# Nanobody mutations against a bacterial YchJ-like protein

Target, a bacterial YchJ-like middle NTF2-like domain-containing protein: MNCPCGNSQQSYETCCKKFHEGTPPSTAIELMRSRYSAYALKNADYIMDTTHPKSPYFEKKRTRWKHAILMFCNQNTFNQLEILDYGENWVHFKAYVSDFVLNEKSTFEKINQRWFYLKGELSQKATNPG

Starting nanobody: QVQLQESGGGSVQAGGSLKLSCAASGRTSSIDFYGWFRQAPGQDREFVATINRRGGTNYADSVKGRFTISRDNAKNTGYLQMNSLKPEDTAVYYCAALEFFGRGFHPRILYWGQGTQVTVSS

Co-folded model of the target and the binder:
Amino acid sequence: MNCPCGNSQQSYETCCKKFHEGTPPSTAIELMRSRYSAYALKNADYIMDTTHPKSPYFEKKRTRWKHAILMFCNQNTFNQLEILDYGENWVHFKAYVSDFVLNEKSTFEKINQRWFYLKGELSQKATNPG
Amino acid sequence: QVQLQESGGGSVQAGGSLKLSCAASGRTSSIDFYGWFRQAPGQDREFVATINRRGGTNYADSVKGRFTISRDNAKNTGYLQMNSLKPEDTAVYYCAALEFFGRGFHPRILYWGQGTQVTVSS
Repeated sequence: MNCPCGNSQQSYETCCKKFHEGTPPSTAIELMRSRYSAYALKNADYIMDTTHPKSPYFEKKRTRWKHAILMFCNQNTFNQLEILDYGENWVHFKAYVSDFVLNEKSTFEKINQRWFYLKGELSQKATNPG
Repeated sequence: QVQLQESGGGSVQAGGSLKLSCAASGRTSSIDFYGWFRQAPGQDREFVATINRRGGTNYADSVKGRFTISRDNAKNTGYLQMNSLKPEDTAVYYCAALEFFGRGFHPRILYWGQGTQVTVSS
């Protein structure tokens, strides 16, 4: 079974599973792919644990945050991830989620040798299903 | 700001039915998702069901085939029809509403109601 992140036809077991089990991603791209897989697999704890404490999306009320993530995951299918461009601390990608495509440039920061998602900027505002 | 008010809870015998409602009010009417969660004593809240603006639904495995979520966009109200109720369904049921997808690939705003008790007797 292919990993949800779509990386080179690898299985989940040979791709993102190690990150979800505690191995820190080595690059921003690895983190981004592992977070996409976490959304597809409804692993809300991984999303929360890899979000930068200074992110505008960080929610101090962890239980409420977990429920919001799970509601998002339960409402959507995660169909494809397409990397468009990247640098050391950013990734520009298209995420194919349900009926729409999110075109986002995400930025990341490394703290104590661990990568964290910091924020995203959309190329244009995503529209609700179209 | 959105406020949610649940109604329709109560006591019922096993095998019975209840219909919960979640009326949304406030400044924003752009609710993308209604969801229902429940919390039994001593447990964390668990996901029950969700419905998007276009009527797409998803359910926890424990309720599939017995519960039906729906919404009335004109009334800004979500509903949860609960059939074939079991004692294990006893919980406080919370409505949730989210405003997603207009703001990108990350979960954001979550509004909760106060909860409504559902009790299912043997």

The site had two main parts. A target helix carrying Arg64, His67, Ala68, Met71, Phe72, Asn74 and Gln75 lay against the nanobody's framework and binding loops (CDRs). Beside it, a largely aromatic target pocket that included Tyr36, Tyr39, Phe93 and Leu102 held Phe105 of the binder's CDR3.

All structures and outcomes here were computed, so the effects are plausible predictions that have not been checked by experiment. Numbering is sequential along each chain and follows no antibody scheme. Each round mutated the current lead, initially the starting nanobody.

## The pocket and its surroundings

Round 1 made Phe33Ala/Phe105Trp. Binder Phe33 had rested on target Met71 and Gln75, while Phe105 sat in the pocket. Predicted binding was much stronger, and this became the current lead. Trp105 kept most of the pocket contacts, reached target Ala95 and hydrogen-bonded to Glu104, whereas Ala33 only grazed the helix. An indole offers both a broad nonpolar face and an NH donor, which may suit this pocket, though neither mutation was tested alone.

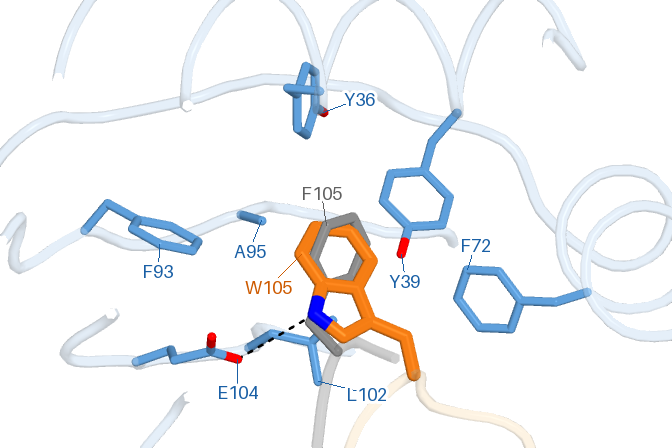
Phe105Trp among target Tyr36, Tyr39, Phe93 and Glu104, with the old side chain gray, the new one orange and target residues blue. Dashes in these pictures mark polar contacts in a single prediction; the discussion ignores those that don't recur across predictions.

Round 2 tried Asn58Arg/Phe101Arg. Binder Asn58 had hydrogen-bonded to the backbone of target Asn74, and Phe101 had lain against target Tyr57. The pair came out behind in the prediction. Arg58 kept the backbone bond, but Arg101 found no stable partner and binder Leu110 left the helix. The lost packing probably outweighed the hydrogen bonds gained elsewhere.

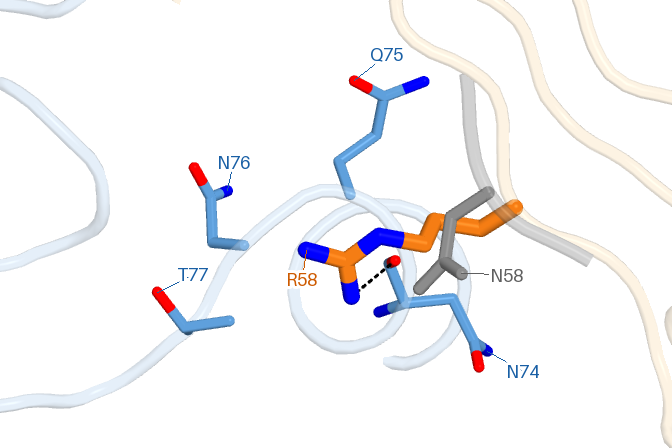
Asn58Arg beside target Asn74 and Gln75.

Round 3 introduced Phe101Glu/Arg103Leu, replacing the ring on target Tyr57 and an arginine that skimmed target Leu102 and Leu122. This was expected to hurt binding. Leu103 settled against Leu122, but Glu101 hardly reached Tyr57, suggesting that the new contact could not replace the aromatic pairing.

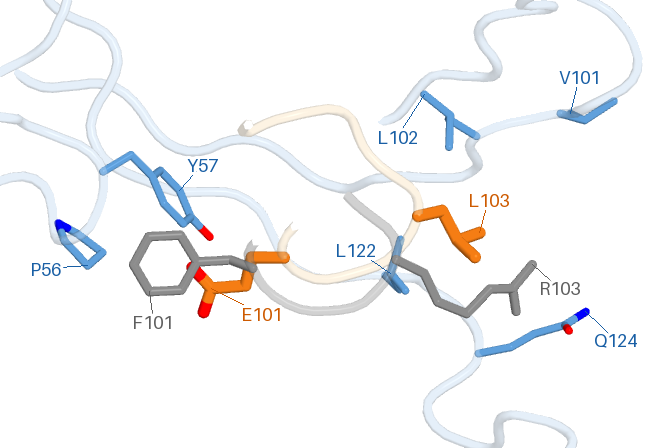
Phe101Glu/Arg103Leu with target Tyr57, Leu102 and Leu122.

In round 4, Arg103Lys/Trp105Leu changed the same arginine and the tryptophan in the pocket. Predicted binding was much weaker. Leu105 made backbone hydrogen bonds to target Tyr39 and Glu104 but missed Phe78, Phe93 and Ala95. Binder Phe100 and Phe101 also lost their packing, so the cost may have come from disturbing the wider loop as well as underfilling the pocket.

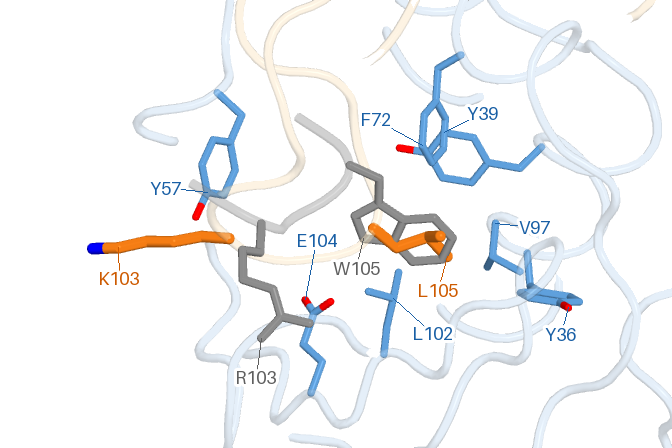
Arg103Lys/Trp105Leu with target Tyr36, Tyr39, Phe72 and Glu104.

## CDR3 along the tyrosines and the helix

Round 5 paired Arg103Lys/His106Ile. Binder Arg103 had only glancing contacts, while His106 touched target Tyr57 and Tyr117 and hydrogen-bonded to the latter. The variant fell far behind in the prediction. It could not be placed reliably on the target, so there were no contacts to explain the result.

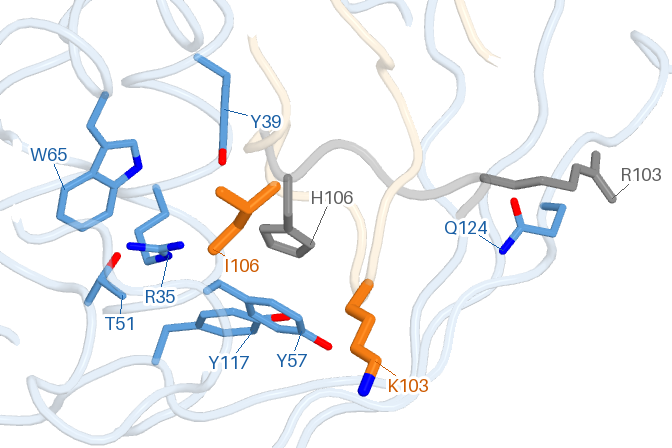
Arg103Lys/His106Ile with target Tyr39, Tyr57 and Tyr117.

Round 6 made His106Leu/Ile109Val, changing that histidine and an isoleucine with no lasting target contact. Modelled binding weakened. Leu106 stayed on target Tyr57 but lost Tyr117, and binder Trp105 lost its bond to target Glu104. Val109 just brushed target Arg64. A likely cause was that leucine's side chain cannot hydrogen-bond as histidine's did.

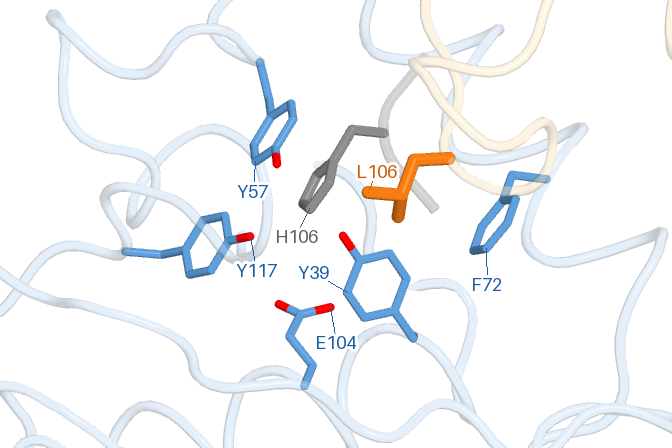
His106Leu near target Tyr57, Glu104 and Tyr117.

Round 7 tested Pro107Val/Leu110Met. Binder Pro107 had touched target Ala68, and Leu110 had spanned Arg64, His67 and Ala68 on the same helix. The prediction put the pair behind the current lead. Val107 kept its partner, while Met110 traded Arg64 for target Met71. That shift, or the loss of proline's rigidity, may have been responsible.

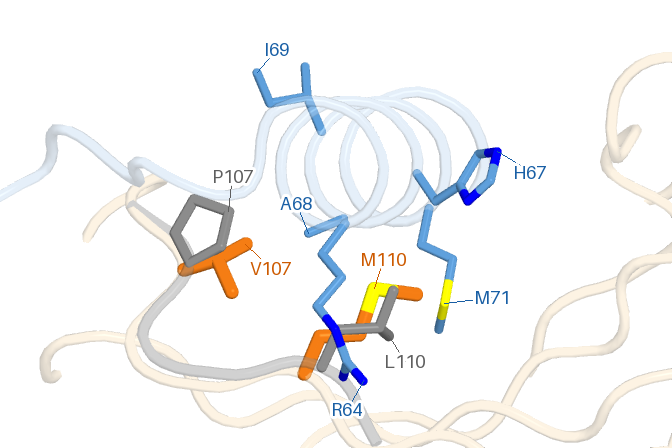
Pro107Val/Leu110Met along target Arg64, His67, Ala68 and Met71.

Round 8 combined Phe101Tyr/Ile109Val, altering the ring against target Tyr57 and the unengaged isoleucine. Predicted binding was about the same, and the current lead stayed. Tyr101 still lay on Tyr57 and Val109 grazed target Arg64, so these conservative changes apparently preserved what mattered.

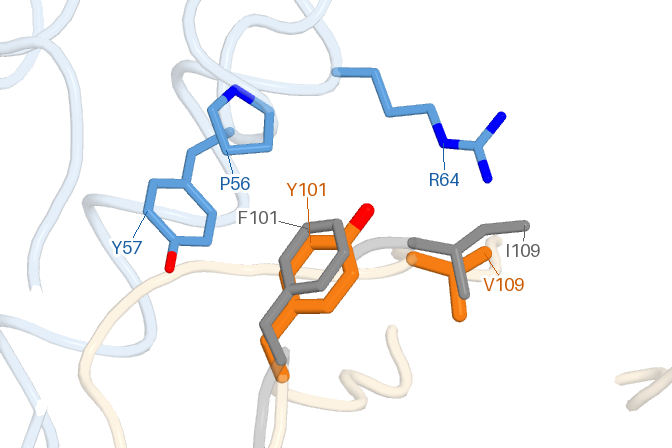
Phe101Tyr/Ile109Val with target Pro56, Tyr57 and Arg64.

Round 9 introduced Phe100Leu/Gly102Tyr. Binder Phe100 had leaned on target Phe72, and Gly102 had no regular partner. The pair came out far ahead in the prediction and became the current lead. Leu100 kept the Phe72 contact and binder Leu98 joined it, while Tyr102 stayed off the target. Leucine may have fitted better, or replacing glycine may have stiffened the loop, but the contacts alone did not explain so large a gain.

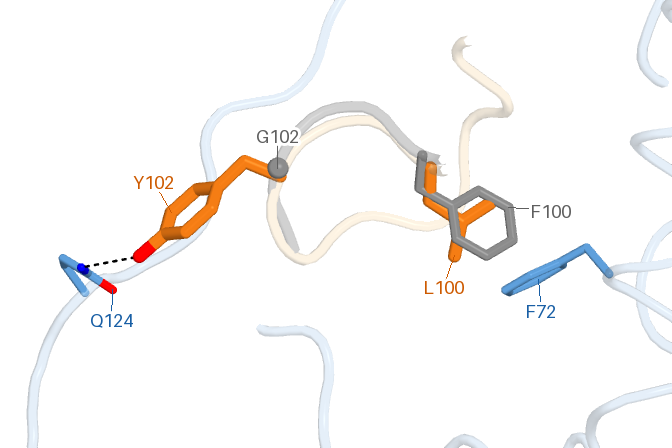
Phe100Leu/Gly102Tyr with target Phe72 and Gln124.

Round 10 tried Trp105Arg/His106Gln, replacing the pocket residue and the partner of target Tyr57 and Tyr117. This was expected to hurt binding badly. Arg105 formed a salt bridge with target Glu104 but gave up the hydrophobic walls, and Gln106 kept only Tyr57. The charge pair seemingly could not offset losing the pocket and Tyr117 together.

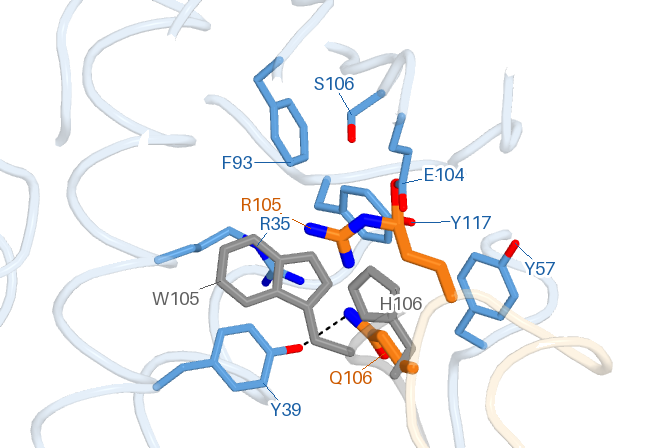
Trp105Arg/His106Gln near target Tyr57, Glu104 and Tyr117, with the old binder overlaid on the new pose.

## CDR1, CDR2 and the CDR3 contacts

Round 11 made Asn58Thr/His106Leu, removing side chains that hydrogen-bonded to the target's Asn74 backbone and Tyr117, respectively. Predicted binding dropped sharply. No dependable bound arrangement emerged, leaving the cause uncertain, although the result matched the other replacements of binder His106 in direction.

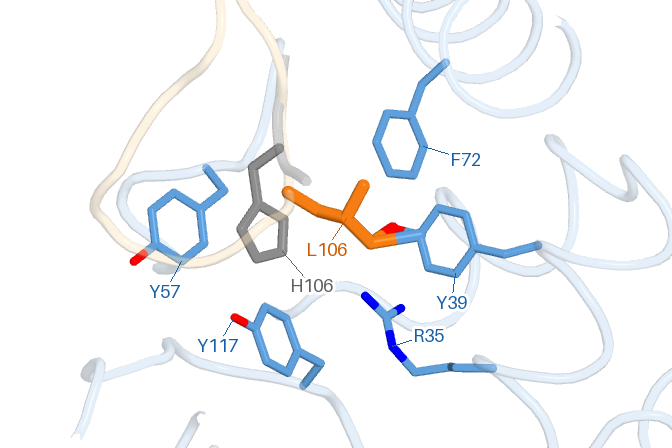
His106Leu with target Tyr39, Tyr57 and Tyr117.

Round 12 tested Ala33Leu/Trp105Asn. Binder Ala33 had scarcely reached target Met71 and Gln75, while Trp105 filled the pocket. The variant came out roughly level in the prediction and was not kept. Asn105 touched only target Leu102, but Leu33 pressed on Met71 and Gln75, and binder Ile51 and Gly56 gained backbone hydrogen bonds to Gln75. A better hold on the helix may have compensated for the vacated pocket.

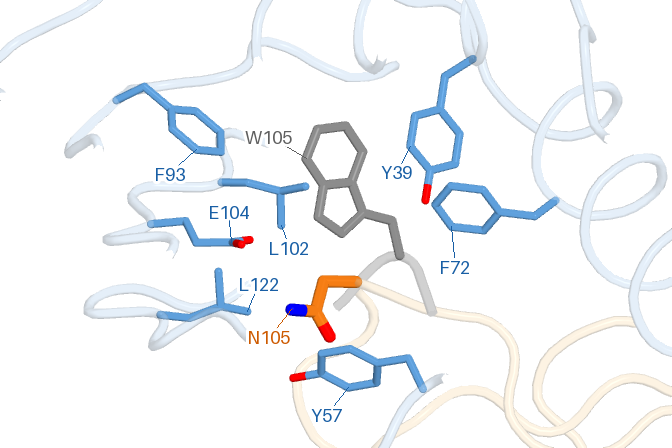
Trp105Asn among target Tyr39, Phe72, Phe93 and Leu102.

In round 13, Ile51Asp/Gly56Asn changed two CDR2 residues that lacked persistent target contacts. Predicted binding hardly moved, and the current lead was retained. Neither new side chain engaged the target, which probably explained the tolerance.

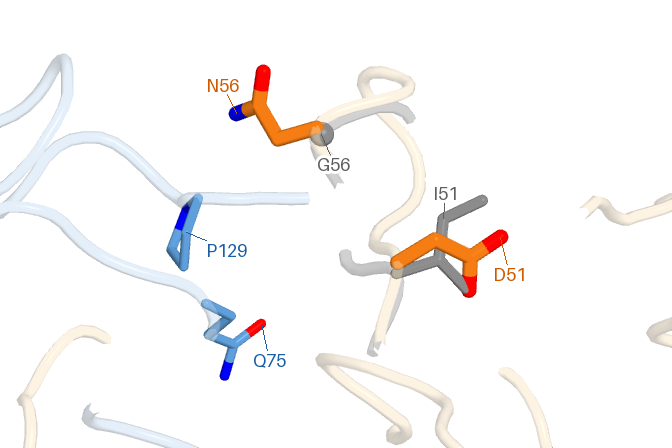
Ile51Asp/Gly56Asn with target Gln75 and Pro129.

Round 14 paired Ile51His/Leu110Gln. Binder Ile51 had been clear of the target, whereas Leu110 lay across target Arg64, His67 and Ala68. Binding was predicted to be far weaker. His51 made no stable contact, and Gln110 kept leucine's partners and even added hydrogen bonds, so the contacts did not account for the loss. Burying a polar amide may have been costly, or His51 may have disturbed the nanobody itself.

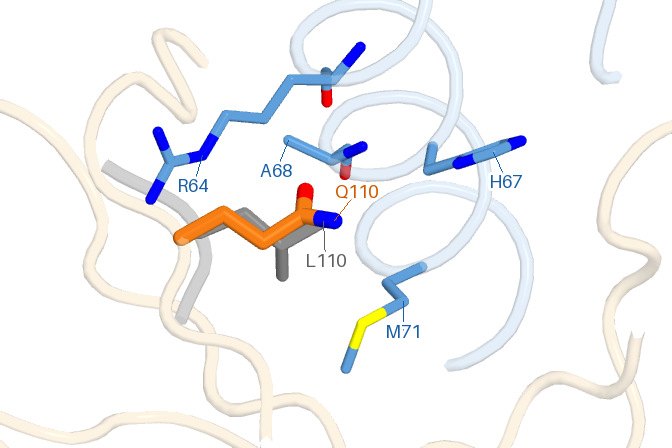
Leu110Gln against target Arg64, His67 and Ala68.

Round 15 tried Ile51Arg/Phe101His, replacing the same isoleucine and the ring on target Tyr57. The pair came out behind in the prediction. His101 still met Tyr57, and Arg51 found no target partner. The smaller, more polar ring perhaps packed less well, though an effect of Arg51 could not be excluded.

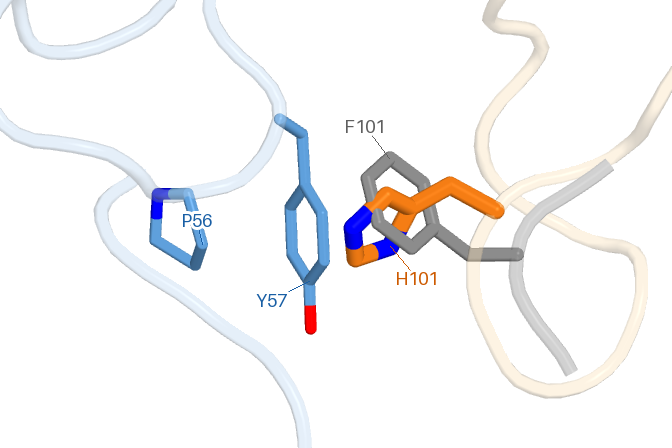
Phe101His beside target Pro56 and Tyr57.

Round 16 introduced Ala33Glu/Gly56Lys. Binder Ala33 had lightly touched target Met71 and Gln75, and Gly56 had no consistent contact. Predicted binding was stronger, making this the current lead. Glu33 rested on Gln75, Lys56 made a backbone hydrogen bond to it, and binder Ala96 reached Met71. Closer engagement of the helix was the likely benefit, since neither new charge formed a salt bridge with the target.

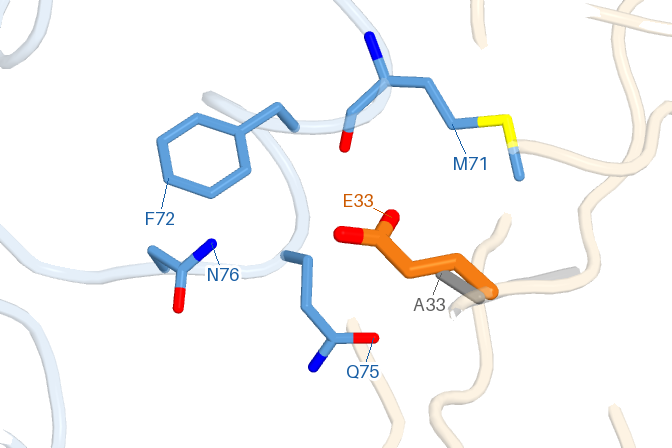
Ala33Glu near target Met71 and Gln75.

## The whole interface

The best design carried Phe33Glu/Gly56Lys/Phe100Leu/Gly102Tyr/Phe105Trp, and its predicted binding was much stronger than the starting nanobody's.

Its sequence: QVQLQESGGGSVQAGGSLKLSCAASGRTSSIDEYGWFRQAPGQDREFVATINRRGKTNYADSVKGRFTISRDNAKNTGYLQMNSLKPEDTAVYYCAALELFYRGWHPRILYWGQGTQVTVSS

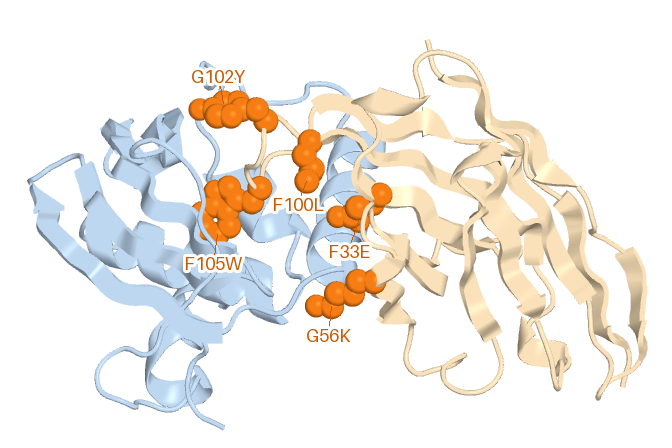
The final complex, with the target pale blue, the binder pale orange and side chains that differ from the start as orange spheres.

Mutations came in pairs, so preferences at single positions remain inferences. In CDR3, the predictions favored tryptophan at 105 to fill the pocket and bond to target Glu104, histidine at 106 to reach target Tyr57 and Tyr117, and phenylalanine or tyrosine at 101 against Tyr57. Binder Leu100 and Tyr102 were favored together.

Along the target helix, they favored nonpolar packing from binder Phe37, Leu98, Pro107 and Leu110, with polar binder residues at 33, 50, 56 and 58 around target Asn74 and Gln75. Binder Arg54 supplied a salt bridge to target Asp99.

The predictions argued against replacing binder His106, putting a charge at 101 or making 110 polar. Giving up Trp105 was tolerated only alongside Ala33Leu and its added helix contacts. Elsewhere, a new hydrogen bond or salt bridge generally did not make up for lost hydrophobic packing in the modelled complex.